The binder covers a largely hydrophobic surface near the N-terminus of a Uma2 family endonuclease from the PVC group, formed by a helix, its flanking loops and a nearby strand. It is a 63-residue minibinder that meets this surface with its first and third helices.

Target sequence: MPSLLDKEPVRRAALKVTVDQYHAMGAAGVISERTELLRGVIVEKMGKSPLHSCACQIIHDLMLAIIPTGLQLRRGQPITLEDSEPEPDLALVEGGPADFLHRHPSSALLVVEVAVSSEDLDREKAAIYASGGIPEYWLVLPAERRVEVHLAPQNGAYTTVRPLGEAEALQPAALPGTSIPVRSILPP

Starting binder: SDEEKEDKIVKMLKILLKSEGIEMSDEDLKKEIKRVMKENGFTDYDNYQEIVALVIEAIRERR

Backbone model:
Amino acid sequence: MPSLLDKEPVRRAALKVTVDQYHAMGAAGVISERTELLRGVIVEKMGKSPLHSCACQIIHDLMLAIIPTGLQLRRGQPITLEDSEPEPDLALVEGGPADFLHRHPSSALLVVEVAVSSEDLDREKAAIYASGGIPEYWLVLPAERRVEVHLAPQNGAYTTVRPLGEAEALQPAALPGTSIPVRSILPP
Amino acid sequence: SDEEKEDKIVKMLKILLKSEGIEMSDEDLKKEIKRVMKENGFTDYDNYQEIVALVIEAIRERR
Repeated sequence: MPSLLDKEPVRRAALKVTVDQYHAMGAAGVISERTELLRGVIVEKMGKSPLHSCACQIIHDLMLAIIPTGLQLRRGQPITLEDSEPEPDLALVEGGPADFLHRHPSSALLVVEVAVSSEDLDREKAAIYASGGIPEYWLVLPAERRVEVHLAPQNGAYTTVRPLGEAEALQPAALPGTSIPVRSILPP
Repeated sequence: SDEEKEDKIVKMLKILLKSEGIEMSDEDLKKEIKRVMKENGFTDYDNYQEIVALVIEAIRERR
């Protein structure tokens, strides 16, 4: 299914909204607060299903209990990249909240997207995160009870993509020595 | 309202055109919006990003 980013009128007109313009539009109150900027296209976020919300909460609570001092777990907050400002479901970021008082983080150690009805868009987001140098990206597919782990970003793409099922475990590079069973981050 | 949605599009166009050094009045921008909508068969503002893109294209082509 074609994504919003592939719609011909927007692509034909070559309209690209910069991050600065996106911020100006937000300040002027002319765009919905439920948007993200993806490769210069303003994309309206979809409503969150119960399955999506449940999976996000489970992952959040589990990870919050194990992250060390010096890292923070951001939920649904922007990451500012060169041509995009996505709002991933979860992001593991260095520092504390006050470090981002005046601007959003420009990187993350791990980004997590939970995809129920947005799977194609979240797969397209992989290229955006890879272009931003995000070293690890998880596409969590709770209806399919699996996770895609994207690693080793190079030239705008992740060169390693590992599908993991319920019997397998996640080993976040940013949390050395941890092993998180895939089944433990999926709703029952 | 349609008037409220049109005003938002005008503000978006001003933000986008400013970076290109183009200044246009609200009235001129509204005329361009209406022309683009008529020429492309838009009956509402739901596809506002497409409308904005086409208006920007039309303004660029006139230069």

All structures and binding outcomes here are predictions from a modeled interface, not measurements. Each step mutates the working design, the best binder so far, and is compared with it.

## Step 1: Ser19Asp

Against the target, Ser19Asp makes for a better predicted binder. This first-helix position hydrogen-bonds to target Gln21 both before and after the mutation. A carboxylate may be a better acceptor than a hydroxyl for the glutamine's amide. Asp19 joins the working design.

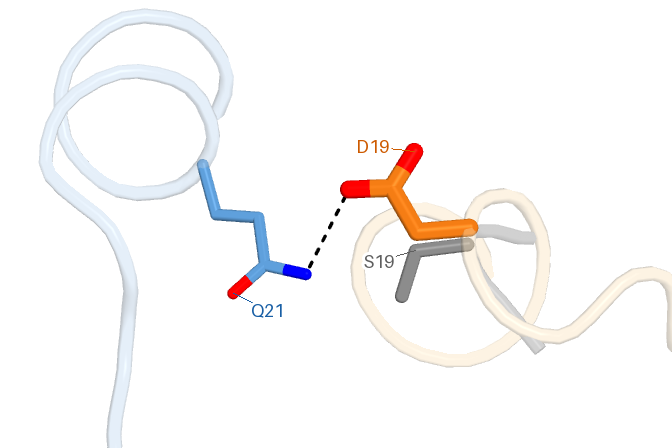
Ser19Asp beside target Gln21, with the old side chain gray, the new one orange and target residues blue. Here and below, any dashes link polar atoms that lie close in one sampled model; some don't hold up in repeat predictions, and the text doesn't count them.

## Step 2: Met12Tyr

If Met12Tyr is applied, binding is expected to fall sharply. In the first helix, Met12 rests against target Met25 and Val30. Tyrosine keeps Met25 but trades Val30 for Ile31 and Ile42, while binder Leu16 loses target Leu15. The rigid ring probably disturbs packing that flexible methionine accommodates. Met12 stays.

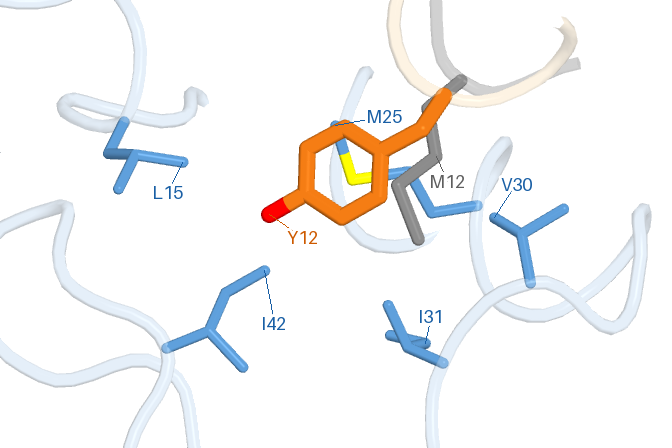
Met12Tyr among target Leu15, Met25, Val30, Ile31 and Ile42.

## Step 3: Glu50Ser

All told, the Glu50Ser variant is predicted to bind about as well. On the third helix, glutamate only grazes target Val10, and serine lies against Pro9 instead. Neither contact seems to matter much, and the working design is unchanged.

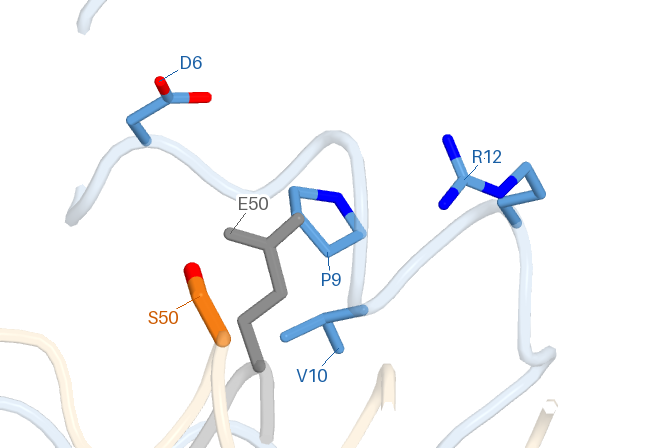
Glu50Ser near target Pro9, Val10 and Arg12.

## Step 4: Val52Ala

The model suggests that Val52Ala leaves affinity roughly where it was. Shortening this third-helix side chain removes its contact with target Leu15, and binder Leu16 loses target Gln21. Both contacts appear dispensable, but with nothing gained, Val52 remains.

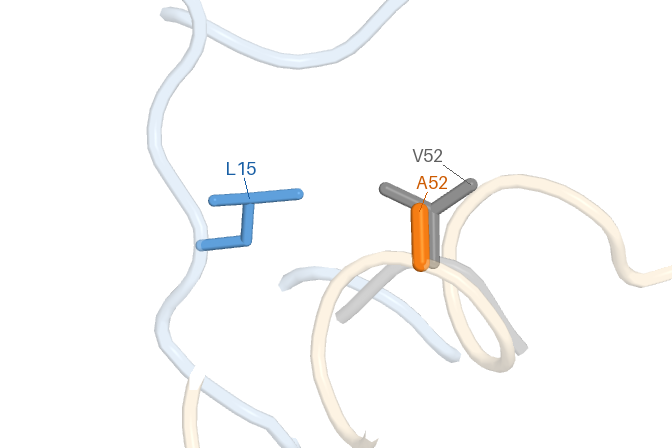
Val52Ala next to target Leu15.

## Step 5: Leu16Ile, Glu50Ser, Ile56Leu

For Leu16Ile, Glu50Ser and Ile56Leu together, the computed result is tighter binding. Leu16 touches target Leu15, Gln21 and Met25, whereas Ile16 keeps only Met25. Ser50 brushes target Arg12, Leu56 comes just within reach of Leu15, and binder Gln49 now packs against Leu15 too.

Glu50Ser alone made little difference, so the reshaped hydrophobic side chains may be responsible, though neither is isolated. All three mutations are carried forward.

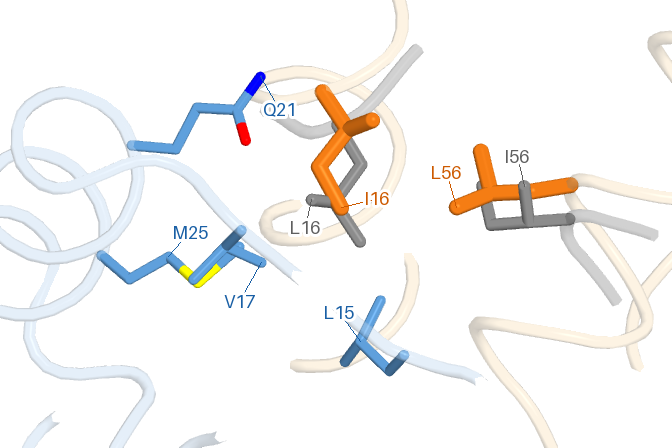
Leu16Ile and Ile56Leu around target Leu15, Val17, Gln21 and Met25.

## Step 6: Asn47Arg, Gln49Glu, Ala53Asp

Asn47Arg, Gln49Glu and Ala53Asp make for a worse predicted binder. Loop position 47 swaps a faint contact with target Arg12 for one with Glu8. Asp53 keeps alanine's contact with target Leu15, adds Ala14 and forms a salt bridge with Arg11. Glu49 stays on Leu15 but loses the hydrogen bond to the target's Ile42 backbone.

Glutamate lacks glutamine's side-chain donor, and that loss, or placing charges beside a leucine, may outweigh the salt bridge. The set is dropped.

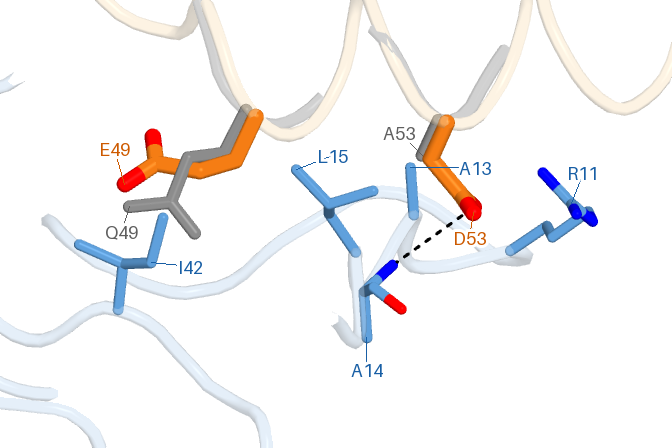
Ala53Asp and Gln49Glu with target Arg11, Ala14, Leu15 and Ile42.

## Step 7: Met12Lys, Tyr48Phe, Ser50Asn

With Met12Lys, Tyr48Phe and Ser50Asn applied, predicted binding goes down steeply. Lys12 retains target Met25 and Val30 and adds a hydrogen bond to the Val30 backbone. Phe48 loses tyrosine's light contacts with target Ile31, Ile42 and Glu44, and Asn50 loses touch with Arg12. Burying a charge at position 12 is a plausible cost, although the other mutations may contribute. None is kept.

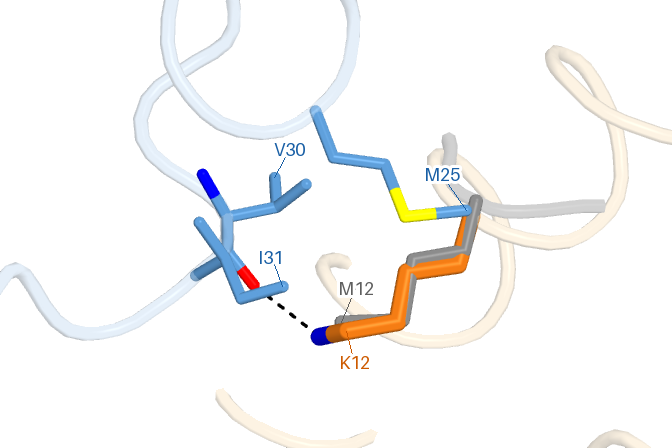
Met12Lys against target Met25, Val30 and Ile31.

## Step 8: Ile16Leu, Gln49Leu, Glu57Tyr

The variant with Ile16Leu, Gln49Leu and Glu57Tyr binds much more weakly in the model. Leu16 regains target Leu15, and Leu49 packs against Leu15 and Ile42 but cannot make glutamine's hydrogen bond. Position 57 moves its marginal contact from target Arg11 to Ala14. The binder shifts, bringing its Ala53 against Arg11.

As in step 6, losing the bond to Ile42 accompanies a decline, without proving the cause. The working design stands.

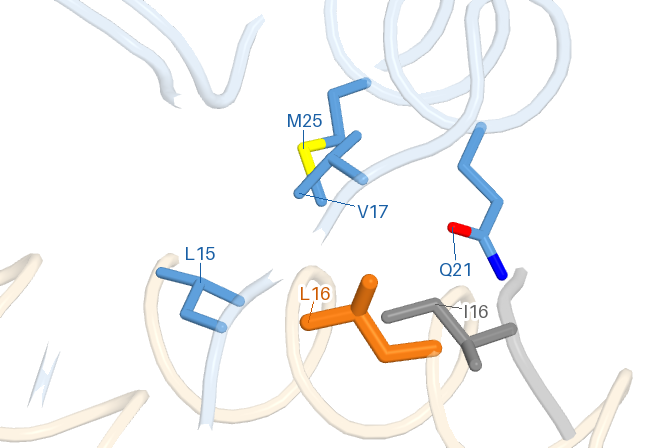
Ile16Leu with target Leu15, Val17, Gln21 and Met25.

## Step 9: Tyr48Met

Tyr48Met leaves modeled affinity about where it was. Methionine skims target Val30 in place of Ile31, Ile42 and Glu44, and binder Ile16 picks up target Val17. The aromatic ring seems inessential at this edge of the interface, but the mutation is not adopted.

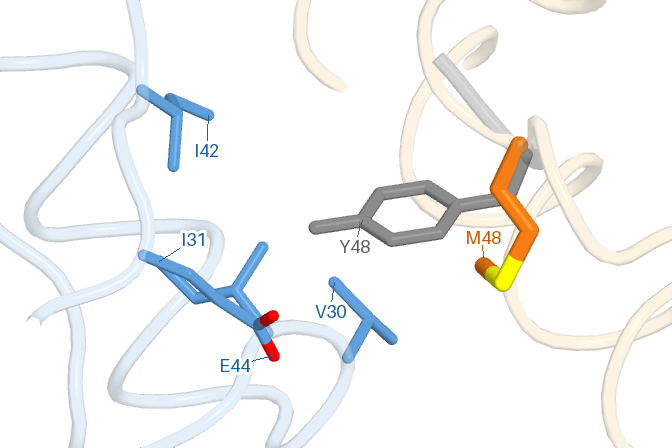
Tyr48Met near target Val30, Ile31, Ile42 and Glu44.

## Step 10: Ile16Tyr

Ile16Tyr is computed to bind far more weakly. Tyrosine keeps target Met25, adds Leu15 and Val17, and hydrogen-bonds to the Leu15 backbone. However, the binder moves, and its Leu54 meets target Leu4. Binder Met12 loses Met25, and Gln49 loses both Leu15 and its bond to Ile42. The ring appears too bulky, gaining local contacts at the expense of those on both helices. Ile16 is retained.

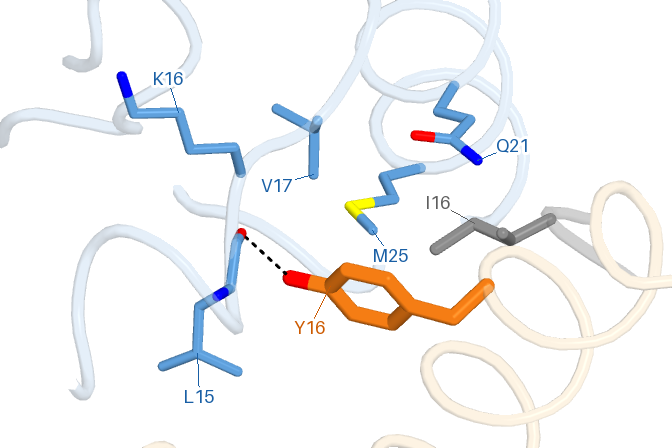
Ile16Tyr among target Leu15, Val17, Gln21 and Met25.

## Step 11: Lys8Glu, Ser50Asn, Glu57Ser

Together, Lys8Glu, Ser50Asn and Glu57Ser make for a poorer predicted binder. Position 8 still leans on target Val30, with its charge reversed. Asn50 trades a light touch on target Arg12 for a hydrogen bond to the Ala13 backbone, Ser57 loses a faint contact with Arg11, and binder Ile16 gains Val17. These contacts do not readily explain the decline, and the set is discarded.

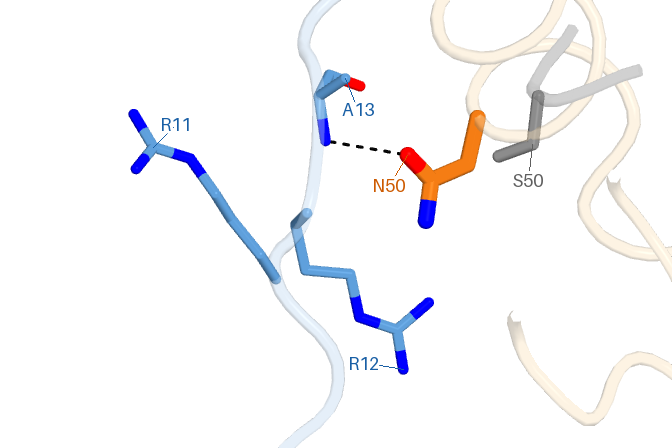
Ser50Asn beside target Arg11, Arg12 and Ala13.

## Step 12: Lys8Met, Asp19Asn, Ala53Glu

If Lys8Met, Asp19Asn and Ala53Glu are applied, expected binding drops a long way. Met8 keeps target Val30, and Asn19 still hydrogen-bonds to Gln21, though without a charge. Glu53 extends beyond target Leu15 to Ala13 and Ala14. An acid may again sit poorly beside Leu15, but its effect cannot be separated from the charges removed at 8 and 19. None carries forward.

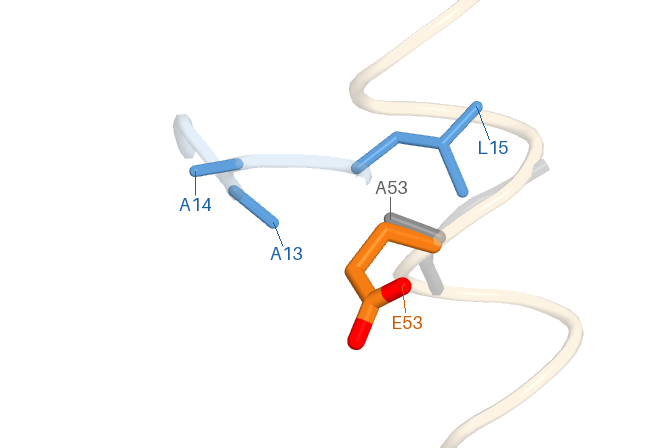
Ala53Glu along target Ala13, Ala14 and Leu15.

## Step 13: Ile9Met, Thr43Lys, Ser50Glu

Overall, the Ile9Met, Thr43Lys and Ser50Glu variant is predicted to bind much the same. Binder positions 9 and 43 stay clear of the target. Glu50 settles against target Ala13 instead of grazing Arg12, and binder Ile16 adds Val17. Position 50 again looks tolerant, and the working design holds.

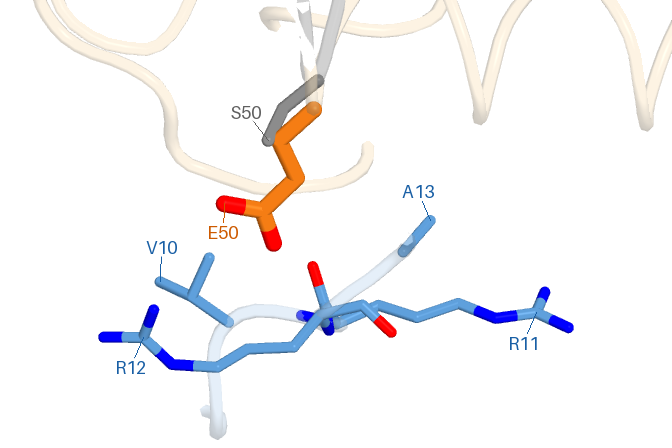
Ser50Glu near target Val10, Arg11, Arg12 and Ala13.

## Step 14: Ile15Thr

The model puts affinity far lower after Ile15Thr. Binder Ile15 lies across Gln21, Ala24 and Met25 on the target helix, and threonine loses Ala24. Both side chains are beta-branched, so the cost probably comes from reduced hydrophobic bulk and a hydroxyl in a nonpolar contact. Ile15 stays.

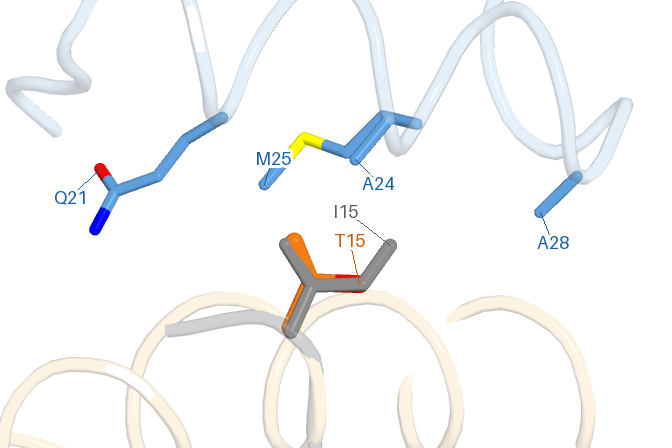
Ile15Thr facing target Gln21, Ala24, Met25 and Ala28.

## Step 15: Asn40Gln

For Asn40Gln, computed binding is essentially unaltered. This second-helix residue only brushes target Arg11, and the longer amide adds an equally light touch on Val10. The position seems peripheral, and the mutation is left out.

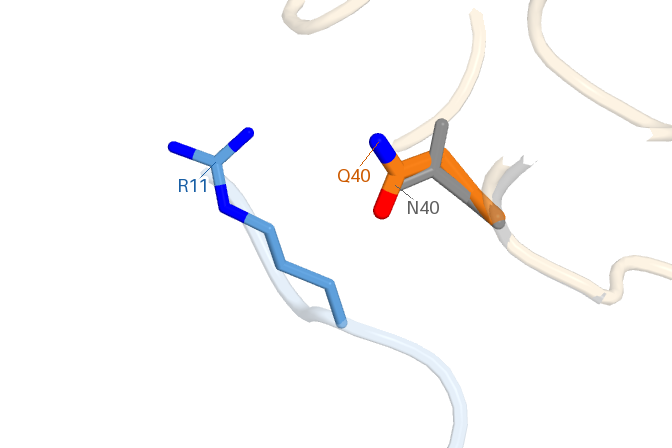
Asn40Gln near target Arg11, with the old binder laid onto the new pose.

## What the target favors

The best design is the one from step 5, carrying Leu16Ile, Ser19Asp, Glu50Ser and Ile56Leu. It is predicted to bind far better than the start, with a confidently modeled interface.

Final binder: SDEEKEDKIVKMLKIILKDEGIEMSDEDLKKEIKRVMKENGFTDYDNYQSIVALVLEAIRERR

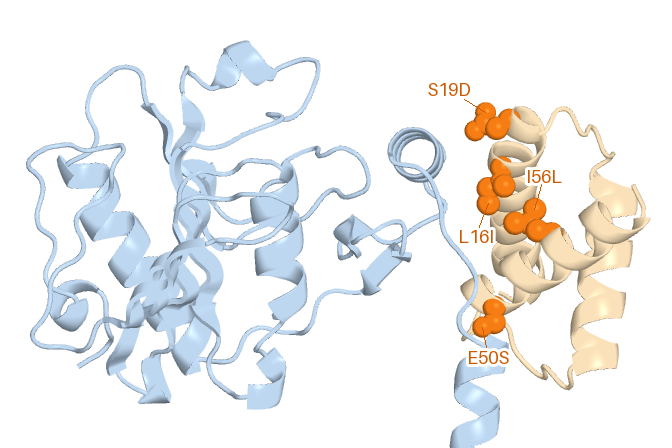
The final complex, with the target pale blue, the binder pale orange and side chains that differ from the start as orange spheres.

The predictions favor nonaromatic hydrophobic side chains over the target's Ala24, Met25 and Val30 patch: Met12, Ile15 and Ile16 on the binder. Beside them, binder Lys8 and Lys11 rest on Val30, and aspartate is preferred to serine at 19 for bonding to Gln21. On the third helix, they favor keeping Gln49 bonded to the target's Ile42 backbone and a small Ala53 against Leu15, although those two were changed only in combinations. Binder positions 40, 48, 50 and 52 tolerate the single substitutions tried.

The clearest mutations to avoid are tyrosine at 12 or 16 and threonine at 15. Charges at 12, 49 or 53 are suspect on less direct evidence. A new hydrogen bond or salt bridge is no guarantee of better predicted binding, particularly when existing interface contacts are lost.